User: A tryptophan stands out on a helix of my target, the ATP-dependent Clp protease adapter protein ClpS. What suits an antibody Fv to the surface around it?

Target: MSTLTVTPVLGSGVETRNQTLKPWKVIVLNDDFNTFEHVARCLLKYIPNLTPDRAWELTNQIHNEGRAIVWVGSLEQAELYHEQLKREGLTLAPLENT

Starting Fv: VH: QVQLQESGPGLVKPSETLSLTCTVSGFYDPILEIHWVRQAPGKGLEWLGVINTREFKEYNTPFTSRLTISVDTSKNQFSLKLSSVTAADTAVYYCARVYDRALDHWGQGTLVTVSS VL: EIVLTQSPDFQSVTPKEKVTITCRASQSIRNFLHWYQQKPDQSPKLLIKHASTLESGIPSRFSGSGSGTDFTLTINSLEAEDAATYYCQQLLNNRSTFGQGTKLEIK

Computed backbone of the complex, before any changes:
């Protein structure tokens, strides 16, 4: 049992926690190669906890505003989702944590 | 199994508005996107437009001033209105569902005749 | 607009023979080309999607090939029931177009 409570906040590494305060964003961009249906279906397939309505909302945002954040979280998961969506032919911005 | 059925009046007078409904039943797929296609007698298929259940739409360019496509998501019911019709708008009108980027299910079609 | 041009417009063929129908796109549509069969007084029926993927329930005598701008539908051993009009369709993005159609008749 650790008394590392170290900090009431948690275990370790202030730098590590500082990085998690700005979680990584998976961003899909508009393109001329994908139908509305394909974009929405890919989001539903890979991004957890999306409803069909939310997937359509994101798809509409991608088309109308040129981009949408489709997931936010850890680098490891963001890299996975980014790769999966890219393999489906979607256009992705580089990962960012800003 | 997904089924689509078009309905509306079979006869419309010139200069009036053609109004059709496509009802989708047996819906299993959480993503629903419908295309409208027509076919004049003895002619080929002509794409009219697309709409999804969040009302995102595209129209074929020649129809942008006369065509309105809409959806009532509570009924999975899609509507098409084409204003200022002429004899050239006489056709069988189809609705069709997109799956995996192809139109895999089509309604039976409904003939609309534009005549005095 | 992406124009699809089919060839031939019409073909009269003998049962058991091989039939080839072509579709040419005015610009690259990658593999987003689909083939439909339409018999008289019926709705179109999807045969092949993505240039070469046979739809479930379609006889294996149908096949498709091509990518980019040049596509081919092949019926390897024509059956009498294959007399119909065949359409290619592109759905690269949200805007679609159809070819003008190819009518096959049995001699």
């Amino acid at each position: 049992m650790s008394t590392l409570t170290v900090t009431p906040v948690l275990g370790s590494g202030v730098e590590t926690r500082n990085q998690t305060l700005k979680p990584w964003k998976v961003i899909v961009l508009n393109d001329d190669f994908n139908t509305f249906e394909h974009v929405a279906r890919c989001l539903l397939k890979y991004i957890p906890n999306l409803t069909p309505d939310r997937a359509w909302e994101l798809t509409n945002q991608i088309h109308n505003e040129g981009r949408a954040i489709v997931w936010v979280g850890s680098l490891e998961q963001a890299e996975l989702y980014h790769e999966q969506l890219k393999r489906e032919g979607l256009t992705l911005a580089p990962l960012e944590n800003t | 199994q997904v089924q689509l059925q078009e309905s509306g009046p079979g006869l419309v007078k010139p200069s009036e508005t053609l109004s059709l409904t496509c009802t989708v039943s047996g819906f299993y797929d959480p993503i629903l996107e419908i295309h409208w296609v027509r076919q004049a007698p003895g002619k080929g298929l002509e794409w009219l437009g697309v709409i999804n259940t969040r009302e995102f739409k595209e129209y074929n360019t020649p129809f942008t001033s006369r065509l309105t496509i809409s959806v009532d998501t509570s009924k999975n019911q899609f509507s098409l209105k084409l204003s200022s019709v002429t004899a050239a708008d006489t056709a069988v009108y189809y609705c069709a569902r997109v799956y995996d980027r192809a139109l895999d299910h089509w309604g039976q079609g409904t003939l609309v005749t534009v005549s005095s | 607009e992406i124009v699809l041009t089919q060839s031939p417009d019409f073909q009269s063929v003998t049962p058991k023979e091989k039939v080839t129908i072509t579709c040419r796109a005015s610009q690259s549509i990658r593999n987003f080309l689909h083939w439909y069969q339409q018999k008289p007084d019926q709705s179109p029926k999807l045969l092949i999607k993505h240039a070469s993927t046979l739809e479930s329930g379609i006889p294996s005598r149908f096949s498709g090939s091509g990518s980019g701008t040049d596509f081919t539908l092949t019926i390897n051993s024509l059956e009498a029931e294959d007399a119909a009009t065949y359409y290619c369709q592109q759905l690269l993005n949200n805007r679609s177009t159809f070819g003008q159609g190819t009518k096959l008749e049995i001699k």

Reply: Around that residue, Trp56, the target offers aromatic Phe33 and Phe36 and charged Glu37 and Arg41. Every structure and outcome here is computed by a predictive model, not measured in an assay. Numbering is sequential along each chain, and the parent is the best design so far.

User: What happens with heavy-chain isoleucine 31 to aspartate and light-chain leucine 92 to serine?

Reply: The pair is expected to reduce affinity sharply. In the parent, heavy-chain Ile31 in CDR-H1 rests against target Glu37, Ala40, Arg41, Leu44 and Trp56, while light-chain Leu92 grazes target residues 32 to 35. A charge probably suits the isoleucine's partly greasy patch poorly, but the design has no reliable pose.

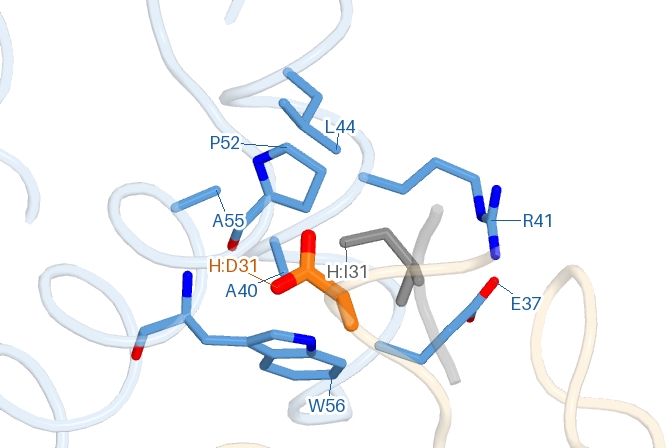
Heavy-chain isoleucine 31 (gray, old) to aspartate (orange, new), overlaid on the parent's pose near target Leu44 and Trp56 (blue). These views use one predicted model apiece and draw its polar contacts as dashes; the text counts only contacts that most of the models share.

User: And heavy-chain glutamate 58 to isoleucine with light-chain asparagine 93 to glutamine?

Reply: A large reduction in affinity is expected. Heavy-chain Glu58 lies against target Phe36, and light-chain Asn93 hydrogen-bonds to the backbone of target Asp32. Longer glutamine might misplace that bond, though the new contacts are uncertain.

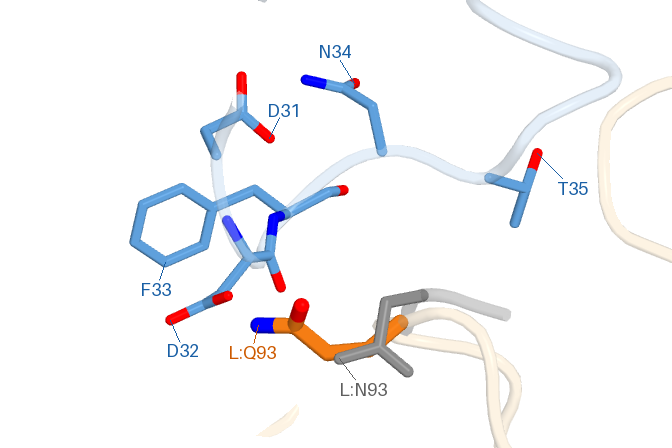
Light-chain asparagine 93 to glutamine, overlaid on the parent's pose near target Asp32.

User: What about heavy-chain asparagine 52 to glycine and light-chain phenylalanine 32 to tyrosine?

Reply: This design is expected to enhance affinity and becomes the parent. Light-chain Tyr32 in CDR-L1 settles against target Phe33, which phenylalanine only brushes, and new hydrogen bonds reach target Asn34 and His38. These gains may outweigh heavy-chain position 52 losing target Trp56 and heavy-chain Arg54 losing its salt bridge to target Glu57.

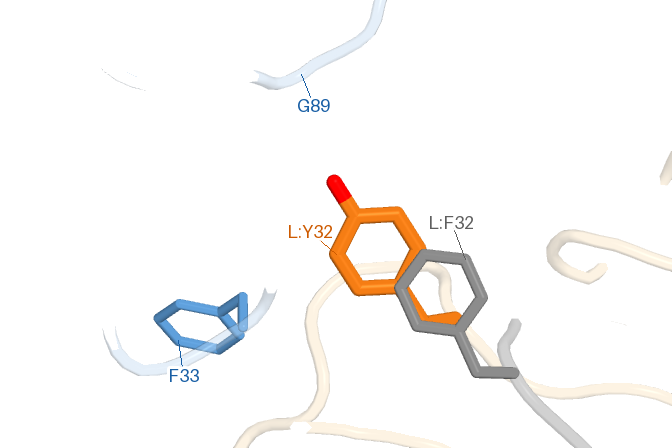
Light-chain phenylalanine 32 to tyrosine, beside target Phe33.

User: How about heavy-chain tyrosine 99 to proline with light-chain asparagine 94 to leucine?

Reply: They are expected to reduce affinity greatly. Heavy-chain Tyr99 leans on target Arg41, while light-chain Asn94 in CDR-L3 touches target Thr35 and hydrogen-bonds to the Phe36 backbone. Proline constrains a loop and leucine's side chain cannot hydrogen-bond, but no dependable pose shows which matters.

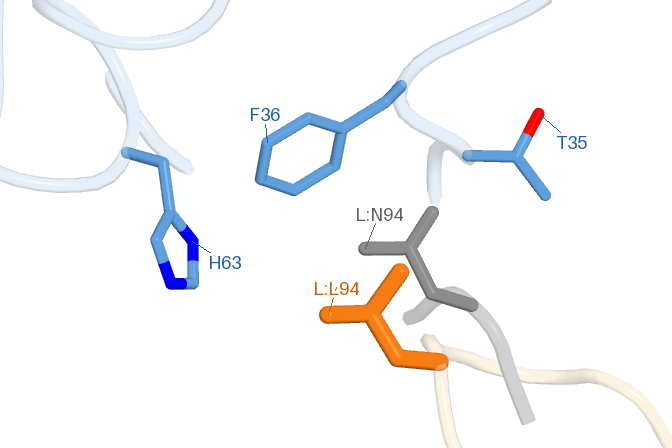
Light-chain asparagine 94 to leucine, near target Thr35 and Phe36.

User: And heavy-chain arginine 54 to glutamate with light-chain asparagine 94 to arginine?

Reply: Predicted affinity falls steeply. Heavy-chain Arg54 in CDR-H2 forms a salt bridge with target Asp53, which glutamate could repel. Arginine may also be too long to replace light-chain Asn94 at the target backbone. Without a trustworthy pose, both ideas remain inferences.

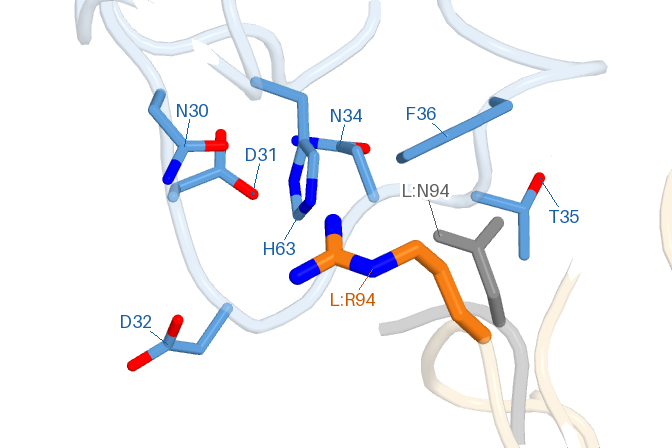
Light-chain asparagine 94 to arginine, near target Thr35, Phe36 and His63.

User: What of heavy-chain valine 98 to arginine and light-chain tyrosine 32 to leucine?

Reply: These are expected to reduce affinity markedly. Heavy-chain Val98 sits against target Glu37, where arginine may be too bulky despite its complementary charge. Leucine removes the light-chain ring meeting target Phe33. The design's placement is too uncertain to say more.

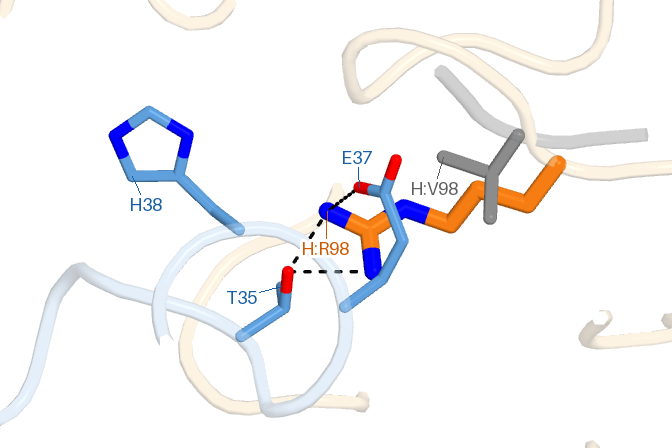
Heavy-chain valine 98 to arginine, near target Glu37 and His38.

User: And heavy-chain arginine 54 to serine with light-chain leucine 92 to isoleucine?

Reply: Enhanced affinity is expected, so both carry forward. Heavy-chain Ser54 keeps contact with target Trp56 without the bridge to Asp53, suggesting that bridge is dispensable. Light-chain Ile92 still meets target Phe33, and neighbouring light-chain Asn93 gains a backbone-to-backbone hydrogen bond with it, perhaps because the loop sits better.

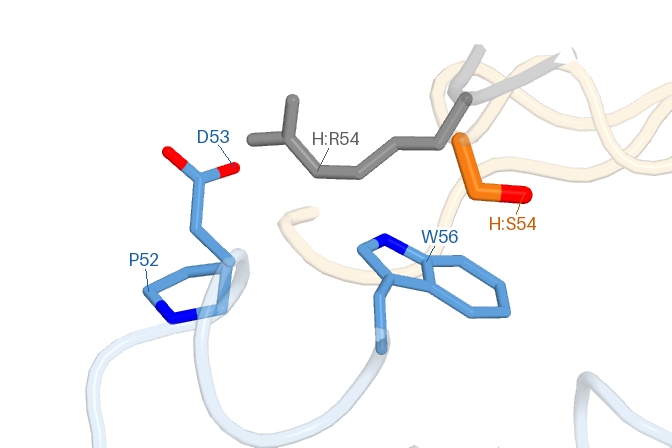
Heavy-chain arginine 54 to serine, beside target Asp53 and Trp56.

User: What follows from heavy-chain aspartate 29 to alanine and light-chain tyrosine 32 to phenylalanine?

Reply: The combination is expected to reduce affinity substantially. Alanine loses the salt bridge to target Arg41, and heavy-chain backbone bonds to target Arg41 and Glu37 disappear too. Light-chain Phe32 still touches target Phe33, so the lost charge is a plausible cause, though the missing hydroxyl may contribute.

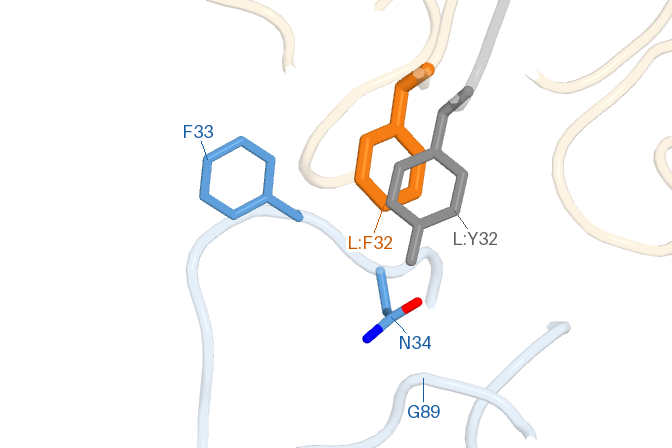
Light-chain tyrosine 32 to phenylalanine, beside target Phe33.

User: And heavy-chain serine 54 to arginine with light-chain asparagine 93 to tyrosine?

Reply: That is expected to reduce affinity. Arginine regains the bridge to target Asp53, and tyrosine hydrogen-bonds to target Asn30 and His63 but loses the backbone bond to Asn34. Extra side-chain contacts may not compensate for poorer backbone pairing.

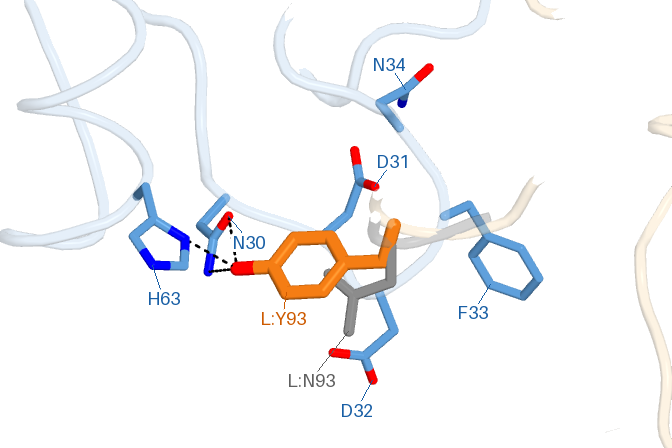
Light-chain asparagine 93 to tyrosine, among target Asn30, Asn34 and His63.

User: How about heavy-chain arginine 101 to lysine and light-chain arginine 30 to tyrosine?

Reply: Much weaker binding is predicted. Heavy-chain Arg101 in CDR-H3 hydrogen-bonds to target Asn34 and His38, whereas lysine loses the His38 bond, probably because one amine cannot span both. Light-chain Tyr30 keeps contact with target Phe33, but light-chain Asn93 loses its backbone bond to target Asn34.

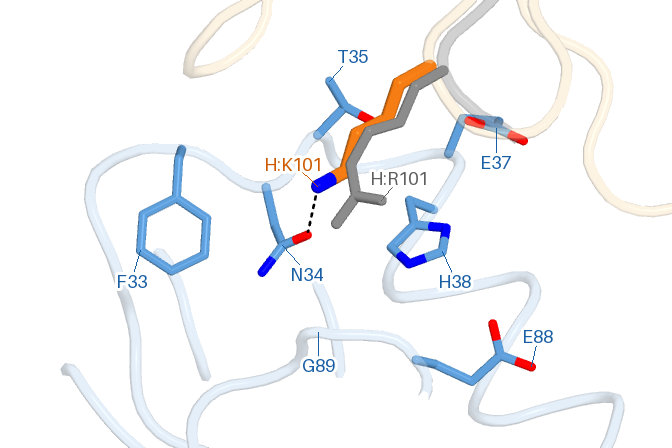
Heavy-chain arginine 101 to lysine, beside target Asn34 and His38.

User: And glycine 52 to asparagine with phenylalanine 56 to methionine, both heavy-chain substitutions?

Reply: Together they are expected to enhance affinity, giving a new parent. Heavy-chain Phe56 reaches only target Phe36, while Met56 adds target Trp56, Thr59 and Asn60, plausibly because its flexible chain follows the helix surface. Heavy-chain Asn52 restores contact with target Trp56, and heavy-chain Thr53 gains a hydrogen bond to that tryptophan.

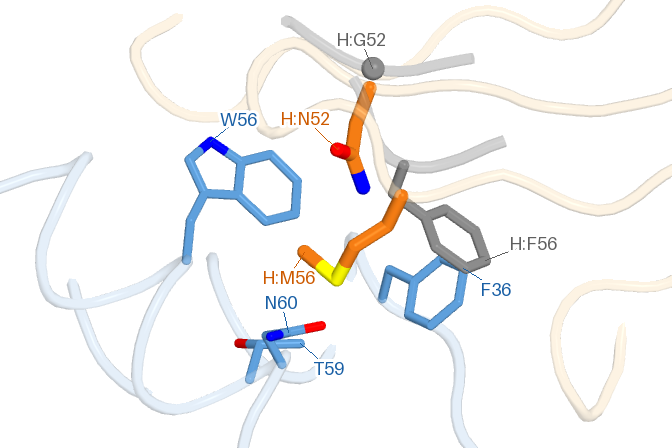
Heavy-chain phenylalanine 56 to methionine and glycine 52 to asparagine, beside target Phe36 and Trp56.

User: What about heavy-chain asparagine 52 to phenylalanine and heavy-chain aspartate 100 to glutamine?

Reply: Affinity is expected to drop sharply. The ring adds contacts with target Phe36 and Glu37, but heavy-chain position 100 loses its backbone bond to Glu37. Heavy-chain Glu33 also loses its bond there and sits near that like charge, so the added bulk may disturb the polar fit.

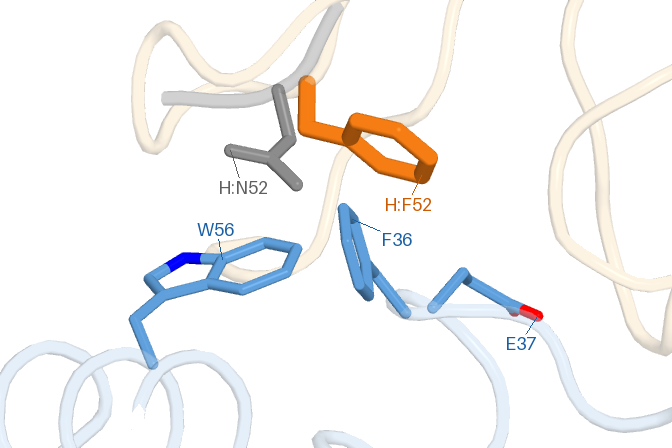
Heavy-chain asparagine 52 to phenylalanine, near target Phe36, Glu37 and Trp56.

User: And heavy-chain methionine 56 to tyrosine with light-chain arginine 30 to tyrosine?

Reply: This pair is expected to reduce affinity strongly. Heavy-chain Tyr56 retains only target Phe36, as phenylalanine does, suggesting that rigid rings fit less well here. Light-chain Tyr30 merely skims target Phe33, and the light-chain backbone bond to target Asn34 goes.

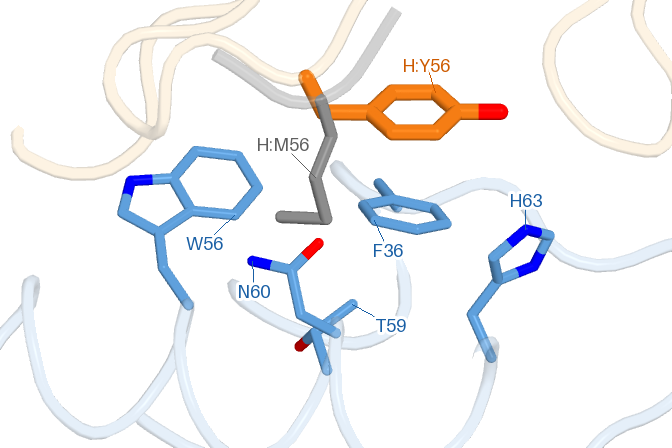
Heavy-chain methionine 56 to tyrosine, near target Phe36, Trp56 and Asn60.

User: What about heavy-chain isoleucine 31 to leucine and light-chain asparagine 94 to aspartate?

Reply: Reduced affinity is expected. Leucine trades target Glu37 for Pro52, while aspartate keeps asparagine's contacts. Heavy-chain Pro30 loses target Leu44, and light-chain Asn93 loses its bond to target Asn34. The contacts do not single out either substitution.

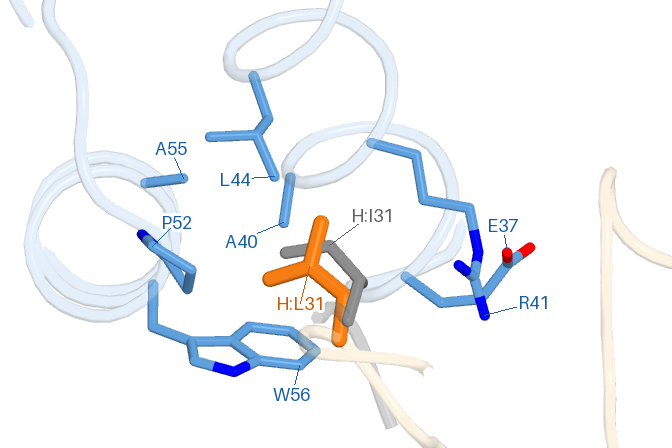
Heavy-chain isoleucine 31 to leucine, among target Glu37, Leu44 and Pro52.

User: And heavy-chain valine 98 to tyrosine with light-chain isoleucine 29 to tyrosine?

Reply: They are expected to reduce affinity considerably. Heavy-chain Tyr98 hydrogen-bonds to target Thr35 and light-chain Tyr29 rests on target Phe33, but heavy-chain Asp100 and Arg101 lose their backbone bonds to target Glu37. As with arginine, bulk at position 98 may displace CDR-H3.

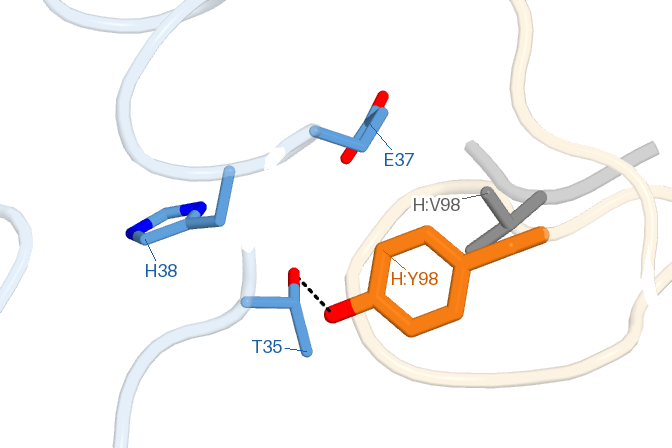
Heavy-chain valine 98 to tyrosine, beside target Thr35 and Glu37.

User: Which design ranks highest overall?

Reply: The one carrying heavy-chain Ser54 and Met56 with light-chain Tyr32 and Ile92, its heavy-chain Asn52 restored. Its interface is confidently modelled, and its predicted affinity is far above the start's.

Sequence: VH: QVQLQESGPGLVKPSETLSLTCTVSGFYDPILEIHWVRQAPGKGLEWLGVINTSEMKEYNTPFTSRLTISVDTSKNQFSLKLSSVTAADTAVYYCARVYDRALDHWGQGTLVTVSS VL: EIVLTQSPDFQSVTPKEKVTITCRASQSIRNYLHWYQQKPDQSPKLLIKHASTLESGIPSRFSGSGSGTDFTLTINSLEAEDAATYYCQQLINNRSTFGQGTKLEIK

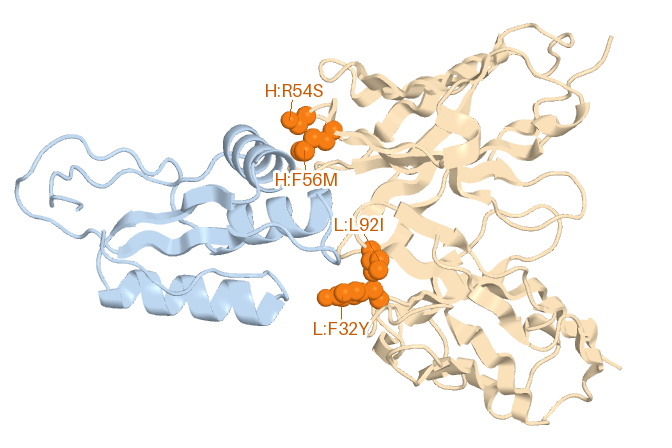
The final complex, with ClpS pale blue, the Fv pale orange and side chains differing from the start as orange spheres.

User: So what does ClpS want from a binder?

Reply: Because the substitutions come in pairs, individual preferences are inferred. Along the target's helices, the predictions favor acidic heavy-chain Asp29 against Arg41 and branched, hydrophobic heavy-chain Ile31 by Leu44. Around target Trp56, they favor small, polar heavy-chain Asn52 and Ser54 with flexible heavy-chain Met56. Compact heavy-chain Val98 appears to let the CDR-H3 backbone hold target Glu37, while heavy-chain Arg101 spans target Asn34 and His38.

At the target's loop, they favor aromatic light-chain Tyr32 and branched Ile92 against target Phe33, with short amides at light-chain 93 and 94, where the loop bonds to the target backbone. They disfavor designs with charge at heavy-chain 31, rings at heavy-chain 52 or 56, bulk at heavy-chain 98, or new contacts that come at the cost of the backbone bonds to target Glu37 and Asn34.